The target is a bacterial protein containing a DUF4926 domain, and the sequence used here may be only part of the full protein. The site lies mainly on beta strands, with help from a helix and nearby loops, and it mixes hydrophobic side chains with acidic and polar ones. The binder is a nanobody of 123 residues.

Target sequence: MHTINLTRRKGDRRKIYRNFVTAYPLSLVRNMIPELDRVILTTNIPEYGLEKGDMGTVVLVHQGGKGYEVEFITLDGETVAIVSLFAAQVRPISSREIAHARVIN

Starting nanobody: EVQLVESGGGLVKPGGSLRLSCAASGFTSDFPRDAWFRQAPGKEREFVSAIFVNGRTYYADSVKGRFTISRDNAKNSLYLQMNSLRAEDTAVYYCARLDGIGSIKRPGDYDYWGQGTLVTVSS

Residues are numbered sequentially along each chain, without an antibody numbering scheme. Every structure here is a prediction, and every statement about binding is inferred from those structures, with nothing measured. Each step mutates the parent sequence, meaning the best design so far, and is compared with it.

## Step 1: Y58F

Y58F, in CDR2, ranks lower than the parent sequence. The tyrosine rests against E71 and I82 of the target, and phenylalanine keeps its ring while dropping the hydroxyl. That polar tip may suit the neighborhood of an acidic residue, but the variant cannot be placed reliably on the target, so this is only an inference. The starting design remains the parent.

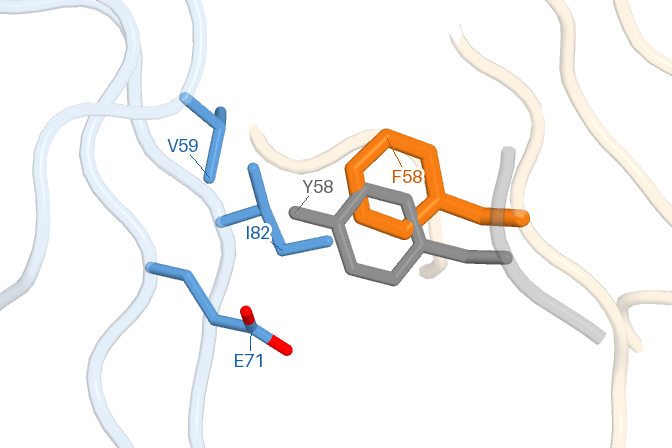
Y58F with the old side chain in gray, the new one in orange, and target residues V59, E71 and I82 in blue. These views use one predicted model apiece and draw its polar contacts as dashes; the text goes by what most predictions agree on, which may be fewer bonds.

## Step 2: N54H

N54H makes a poorer predicted binder and is dropped. In the parent, this CDR2 asparagine hydrogen bonds to the target's E35 and to the backbone of its V59, while lying against L60. Histidine can also form hydrogen bonds, but its bulkier ring holds the polar atoms in different places and may not reach the same partners. The prediction leaves its actual contacts uncertain.

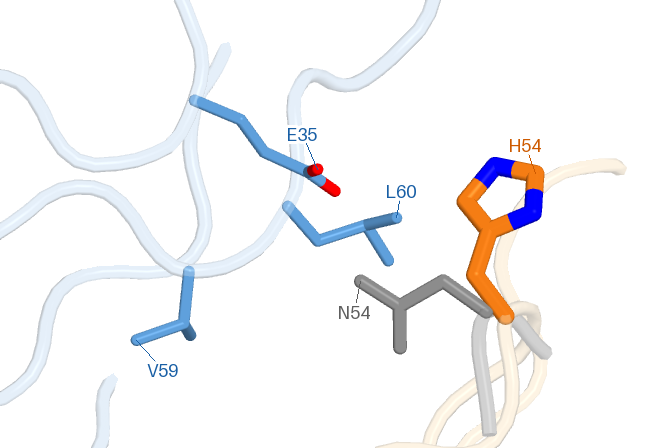
N54H, laid onto the parent's pose, with target residues E35, V59 and L60.

## Step 3: R56K

The design ranks lower with R56K, so arginine stays. This CDR2 residue touches the target's V59. Because lysine preserves the positive charge, the difference probably lies in shape: arginine is longer and ends in a broad, flat group that can lie against a surface. There is no dependable model of the lysine complex to confirm this.

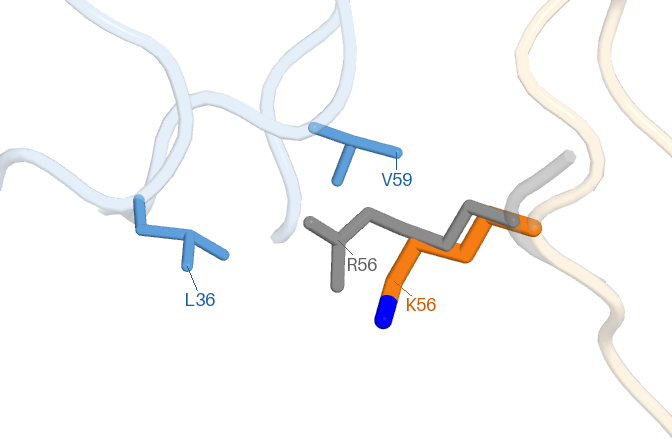
R56K beside target residues L36 and V59.

## Step 4: I104G

I104G, in CDR3, is a poorer predicted binder and is set aside. The isoleucine both packs against the target's I82 and shares a backbone hydrogen bond with it, as neighboring beta strands do. Glycine could in principle keep the hydrogen bond, but it has no side chain to pack and makes a loop more flexible. Either effect might explain why the variant finds no clear position on the target.

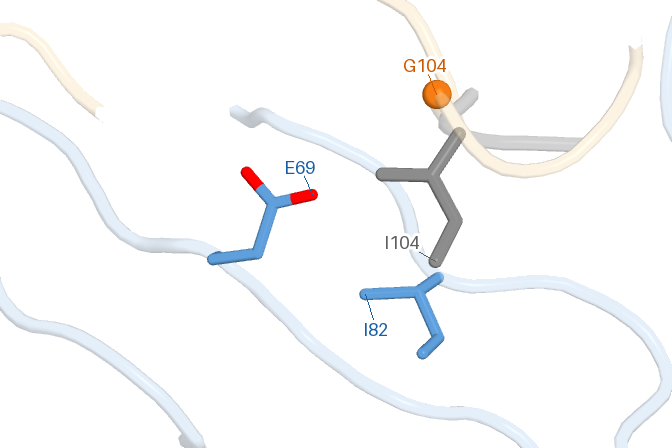
I104G with target residues E69 and I82.

## Step 5: R33Y+N54R

Together, R33Y+N54R rank lower, and neither is kept. The binder's R33, in CDR1, forms a salt bridge with the target's E69, hydrogen bonds to S84 and leans on H62. A neutral tyrosine cannot replace that salt bridge. Meanwhile, arginine at position 54 has a suitable charge for the target's E35 but may be too long to reproduce the asparagine's hydrogen bonds. The new contacts are unresolved, and the loss cannot be assigned to either mutation.

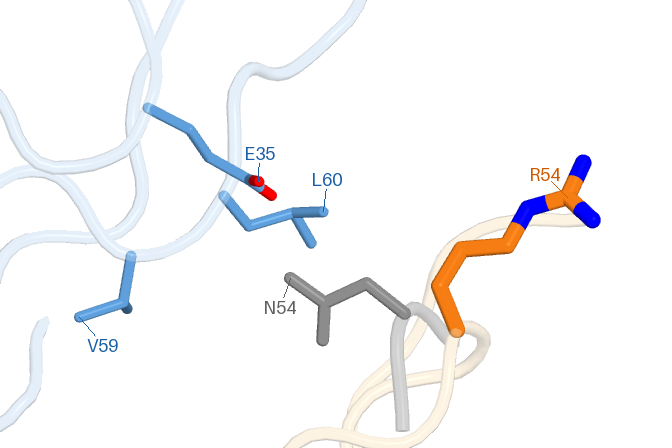
N54R, overlaid on the parent's pose, with target residues E35, V59 and L60.

## Step 6: S103L

S103L ranks below the parent sequence, which stays unchanged. This small CDR3 serine sits against the target's Y48, between binder residues G102 and I104, whose backbones hydrogen bond to a target strand. Leucine often packs well on an aromatic ring, but here its bulk might push those backbones apart. The modelled complex is too uncertain to show whether it does.

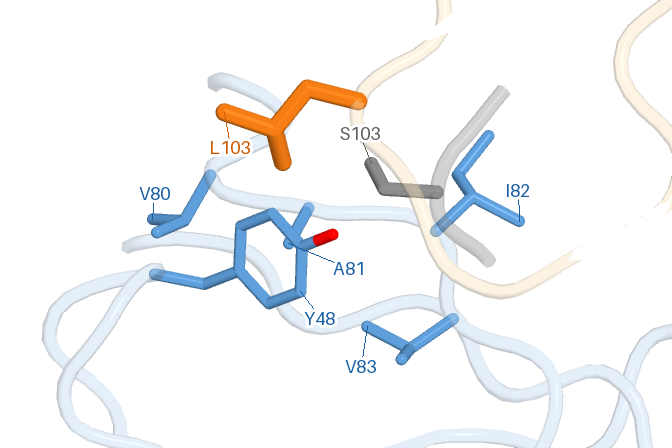
S103L among target residues Y48, V80, A81, I82 and V83.

## Step 7: S103K

S103K also gives a poorer predicted binder and is discarded. Lysine is more flexible than leucine, but it is still much larger than serine, and it brings a charge next to the target's Y48 and a largely hydrophobic strand. No convincing binding arrangement emerges. With both a greasy and a charged replacement losing ground, limited room is a plausible shared cause.

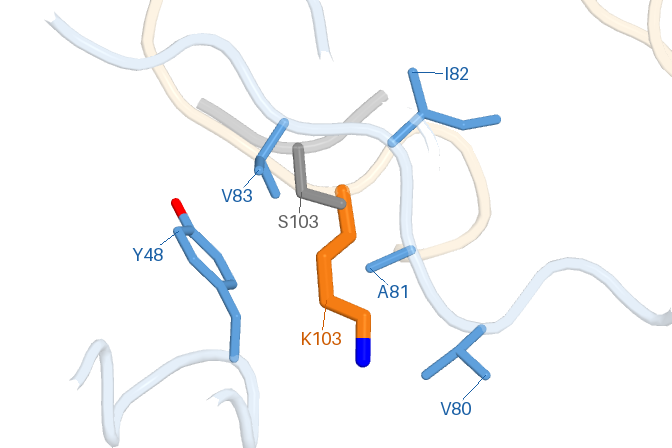
S103K with target residues Y48, V80, A81, I82 and V83.

## Step 8: V53K+S103W

V53K+S103W ranks lower and is not carried forward. In CDR2, V53 makes a hydrophobic contact with the target's L60, a less natural partner for a charged lysine. At position 103, tryptophan puts the largest side chain of all where serine meets the target's Y48. The result fits the idea of a cramped spot, but with paired mutations and no trustworthy structure, either change could be responsible.

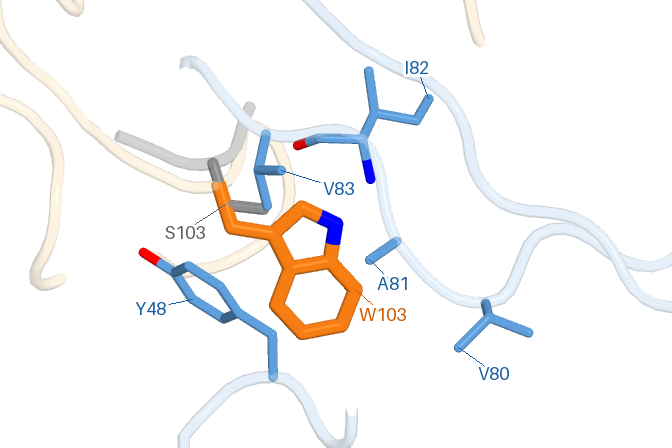
S103W near target residues Y48, V80, A81, I82 and V83.

## Step 9: R106N

With R106N, the nanobody is a poorer predicted binder, so the parent keeps its arginine. That CDR3 side chain lies along the target's Y48 and hydrogen bonds to the backbone of E47, both in a helix. Asparagine can donate a hydrogen bond too, but it is probably too short to do both jobs. Where it would sit remains unclear.

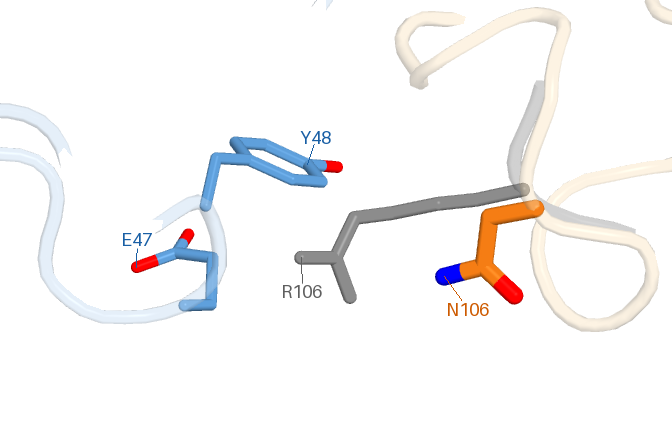
R106N next to target residues E47 and Y48.

## Step 10: D109N

D109N ranks lower and is rejected. The CDR3 aspartate hydrogen bonds to the target's Y48. Asparagine is almost the same size, but its neutral amide is generally a weaker acceptor for a tyrosine hydroxyl than a carboxylate is. This suggests that the charged group matters, although the variant's own contacts cannot be read with confidence.

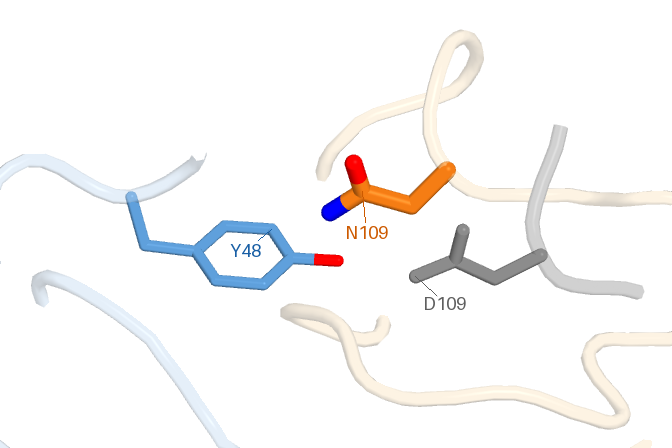
D109N and target residue Y48.

## Step 11: D109I

D109I yields a poorer predicted binder as well, and aspartate stays. The isoleucine side chain cannot hydrogen bond to the target's Y48, and the prediction offers no reliable sign of hydrophobic packing in exchange. Both replacements at this position remove the carboxylate, which is the simplest explanation for their shared outcome.

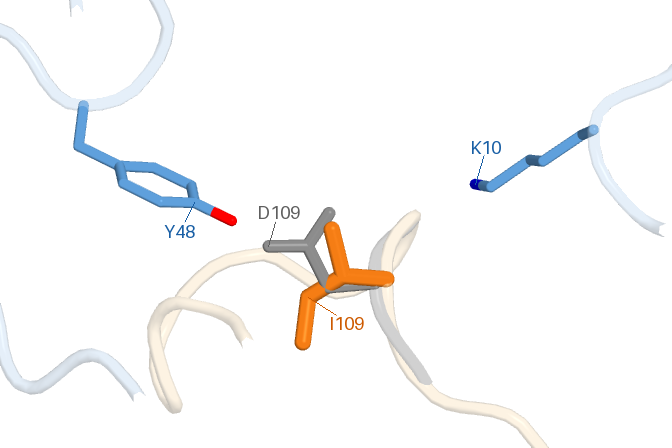
D109I, placed on the parent's pose, with target residues K10 and Y48.

## Step 12: S103I

S103I ranks lower, leaving the starting design as the parent sequence. Isoleucine branches right next to the backbone, adding bulk where serine nestles against the target's Y48, and the complex is again poorly defined. Leucine, lysine, tryptophan and isoleucine are all larger than serine and all lack its hydroxyl, so size, hydrogen bonding or both may be at work.

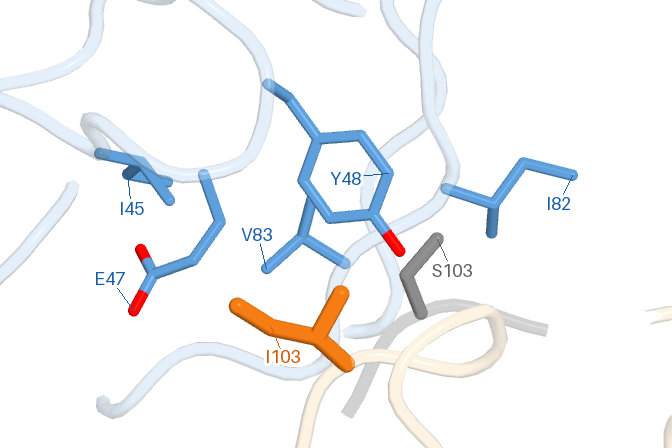
S103I with target residues I45, E47, Y48, I82 and V83.

## Step 13: I101M

I101M ranks higher and becomes the new parent sequence. The CDR3 isoleucine contacts the target's Y17, F20, S84 and F86. Methionine keeps F20, S84 and F86, gives up Y17 and reaches L85. Its unbranched, flexible chain and polarizable sulfur may fit this aromatic patch more comfortably.

The nanobody also shifts on the target. Its R33 loses the hydrogen bond to the target's S84, while its framework residue D61 is no longer close to the target's E78. Separating those negative charges could be part of the gain.

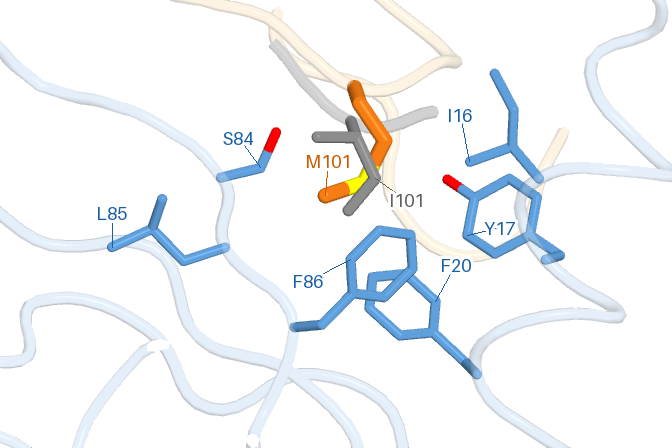
I101M among target residues I16, Y17, F20, S84, L85 and F86.

## Step 14: F31D

F31D makes a far better predicted binder and joins I101M in the parent sequence. Before the mutation, this CDR1 phenylalanine rests on the target's Q63. Afterward, aspartate hydrogen bonds to the neighboring H62. A small polar group probably suits this polar part of the site better than a large hydrophobic ring does.

The pose moves again. The binder's Y58 leaves the target's E71, and the binder's K105 loses a hydrogen bond it has in the previous parent, to the backbone of the target's T79. The large gain may therefore reflect the overall repositioning as well as the new bond.

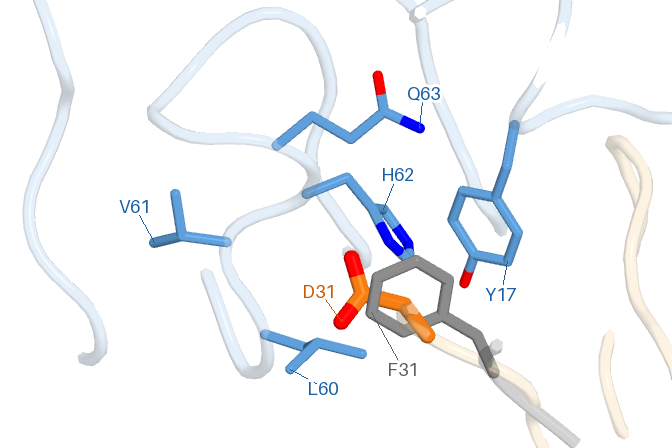
F31D with target residues Y17, L60, V61, H62 and Q63.

## Step 15: F52K+Y110W

F52K+Y110W ranks far lower, and both mutations are dropped. In the parent, F52 of CDR2 spreads across the target's V59, L60, E69 and I82, whereas Y110 of CDR3 has no consistent contact with the target. Lysine might complement E69, but it would cover the hydrophobic residues poorly. Losing the ring is thus a tempting explanation, yet tryptophan could also disturb CDR3. Neither mutation is tested alone, and the variant has no well-defined placement.

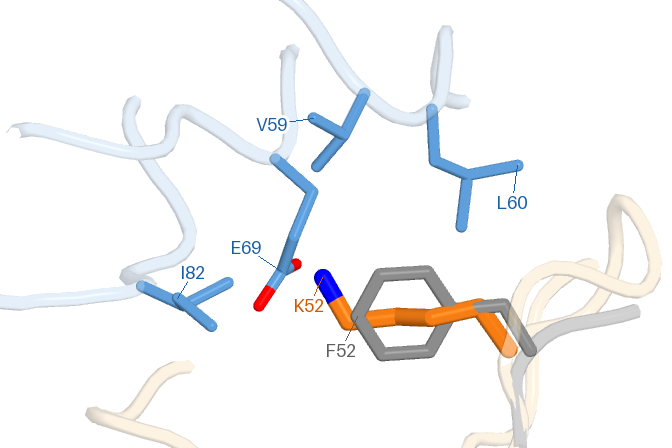
F52K, superimposed on the parent's pose, with target residues V59, L60, E69 and I82.

## Step 16: Y58F+K105Q

Y58F+K105Q is a better predicted binder, and both mutations are kept. Where Y58 touches only the target's I82, F58 touches V59 too. In CDR3, K105 only grazes the target's T79, while Q105 hydrogen bonds to the backbone of I82. The pose shifts along with these changes.

Y58F alone ranks lower in step 1, where the tyrosine still contacts the target's E71. That contact is now gone, so the hydroxyl may have become dispensable. Alternatively, K105Q may supply the gain. Since the parent differs between the two steps, neither mutation can take the credit alone.

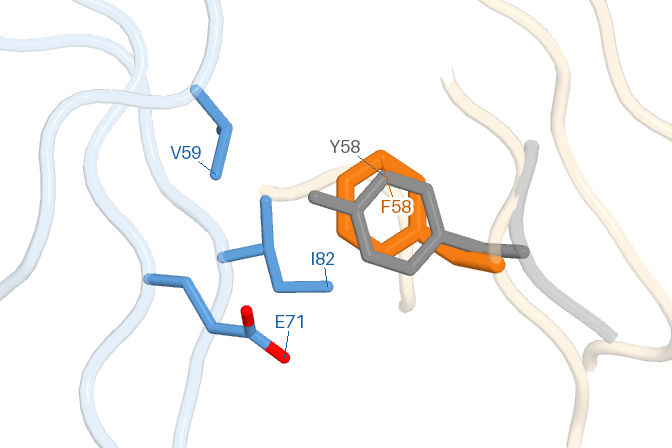
Y58F beside target residues V59, E71 and I82.

## The resulting design

The best design carries F31D+Y58F+I101M+K105Q. It ranks far higher than the starting nanobody, and its interface is predicted with moderate confidence.

Final nanobody: EVQLVESGGGLVKPGGSLRLSCAASGFTSDDPRDAWFRQAPGKEREFVSAIFVNGRTFYADSVKGRFTISRDNAKNSLYLQMNSLRAEDTAVYYCARLDGMGSIQRPGDYDYWGQGTLVTVSS

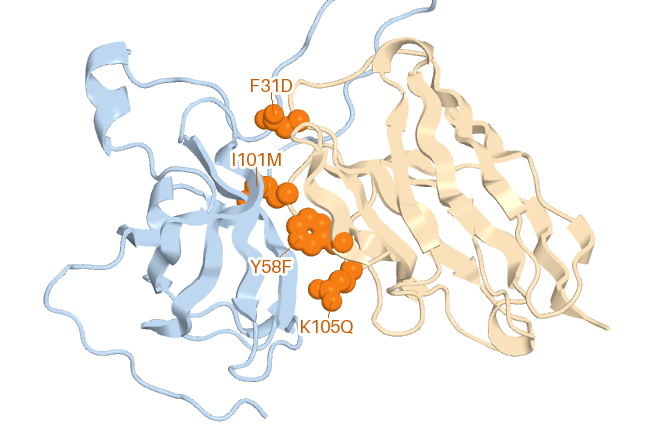
The whole final complex, with the target in pale blue, the binder in pale orange, and side chains that differ from the start as orange spheres.

## What this target wants from a binder

The predictions favor a CDR3 that runs closely along the target strand from I82 to F86. The binder's G102 and I104 pair with that strand through their backbones, I104 adds hydrophobic packing, and S103 and Q105 hydrogen bond to the backbone of the target's I82. A flexible, hydrophobic methionine at binder position 101 suits the patch around the target's F20, L85 and F86. Around the target's Y48, the preferred binder residues are a small serine at 103, a long arginine at 106 and a carboxylate at 109.

In CDR2, the favored design covers the target's V59, L60 and I82 with aromatic rings at 52 and 58, though phenylalanine at 58 comes out ahead only alongside K105Q in the later parent. The binder's N54 hydrogen bonds to the target's E35, and its R56 ends up in a salt bridge with the same residue. CDR1 supplies polar partners, with aspartate at 31 for the target's H62 and arginine at 33 for its E69.

The predictions argue against bulk at binder position 103, glycine at 104, a shorter side chain at 106 and loss of the charge at 109. Even the modest swaps N54H and R56K rank lower. Lysine at 52 or 53 and tyrosine at 33 also deserve caution, although the evidence against them comes only from paired mutations.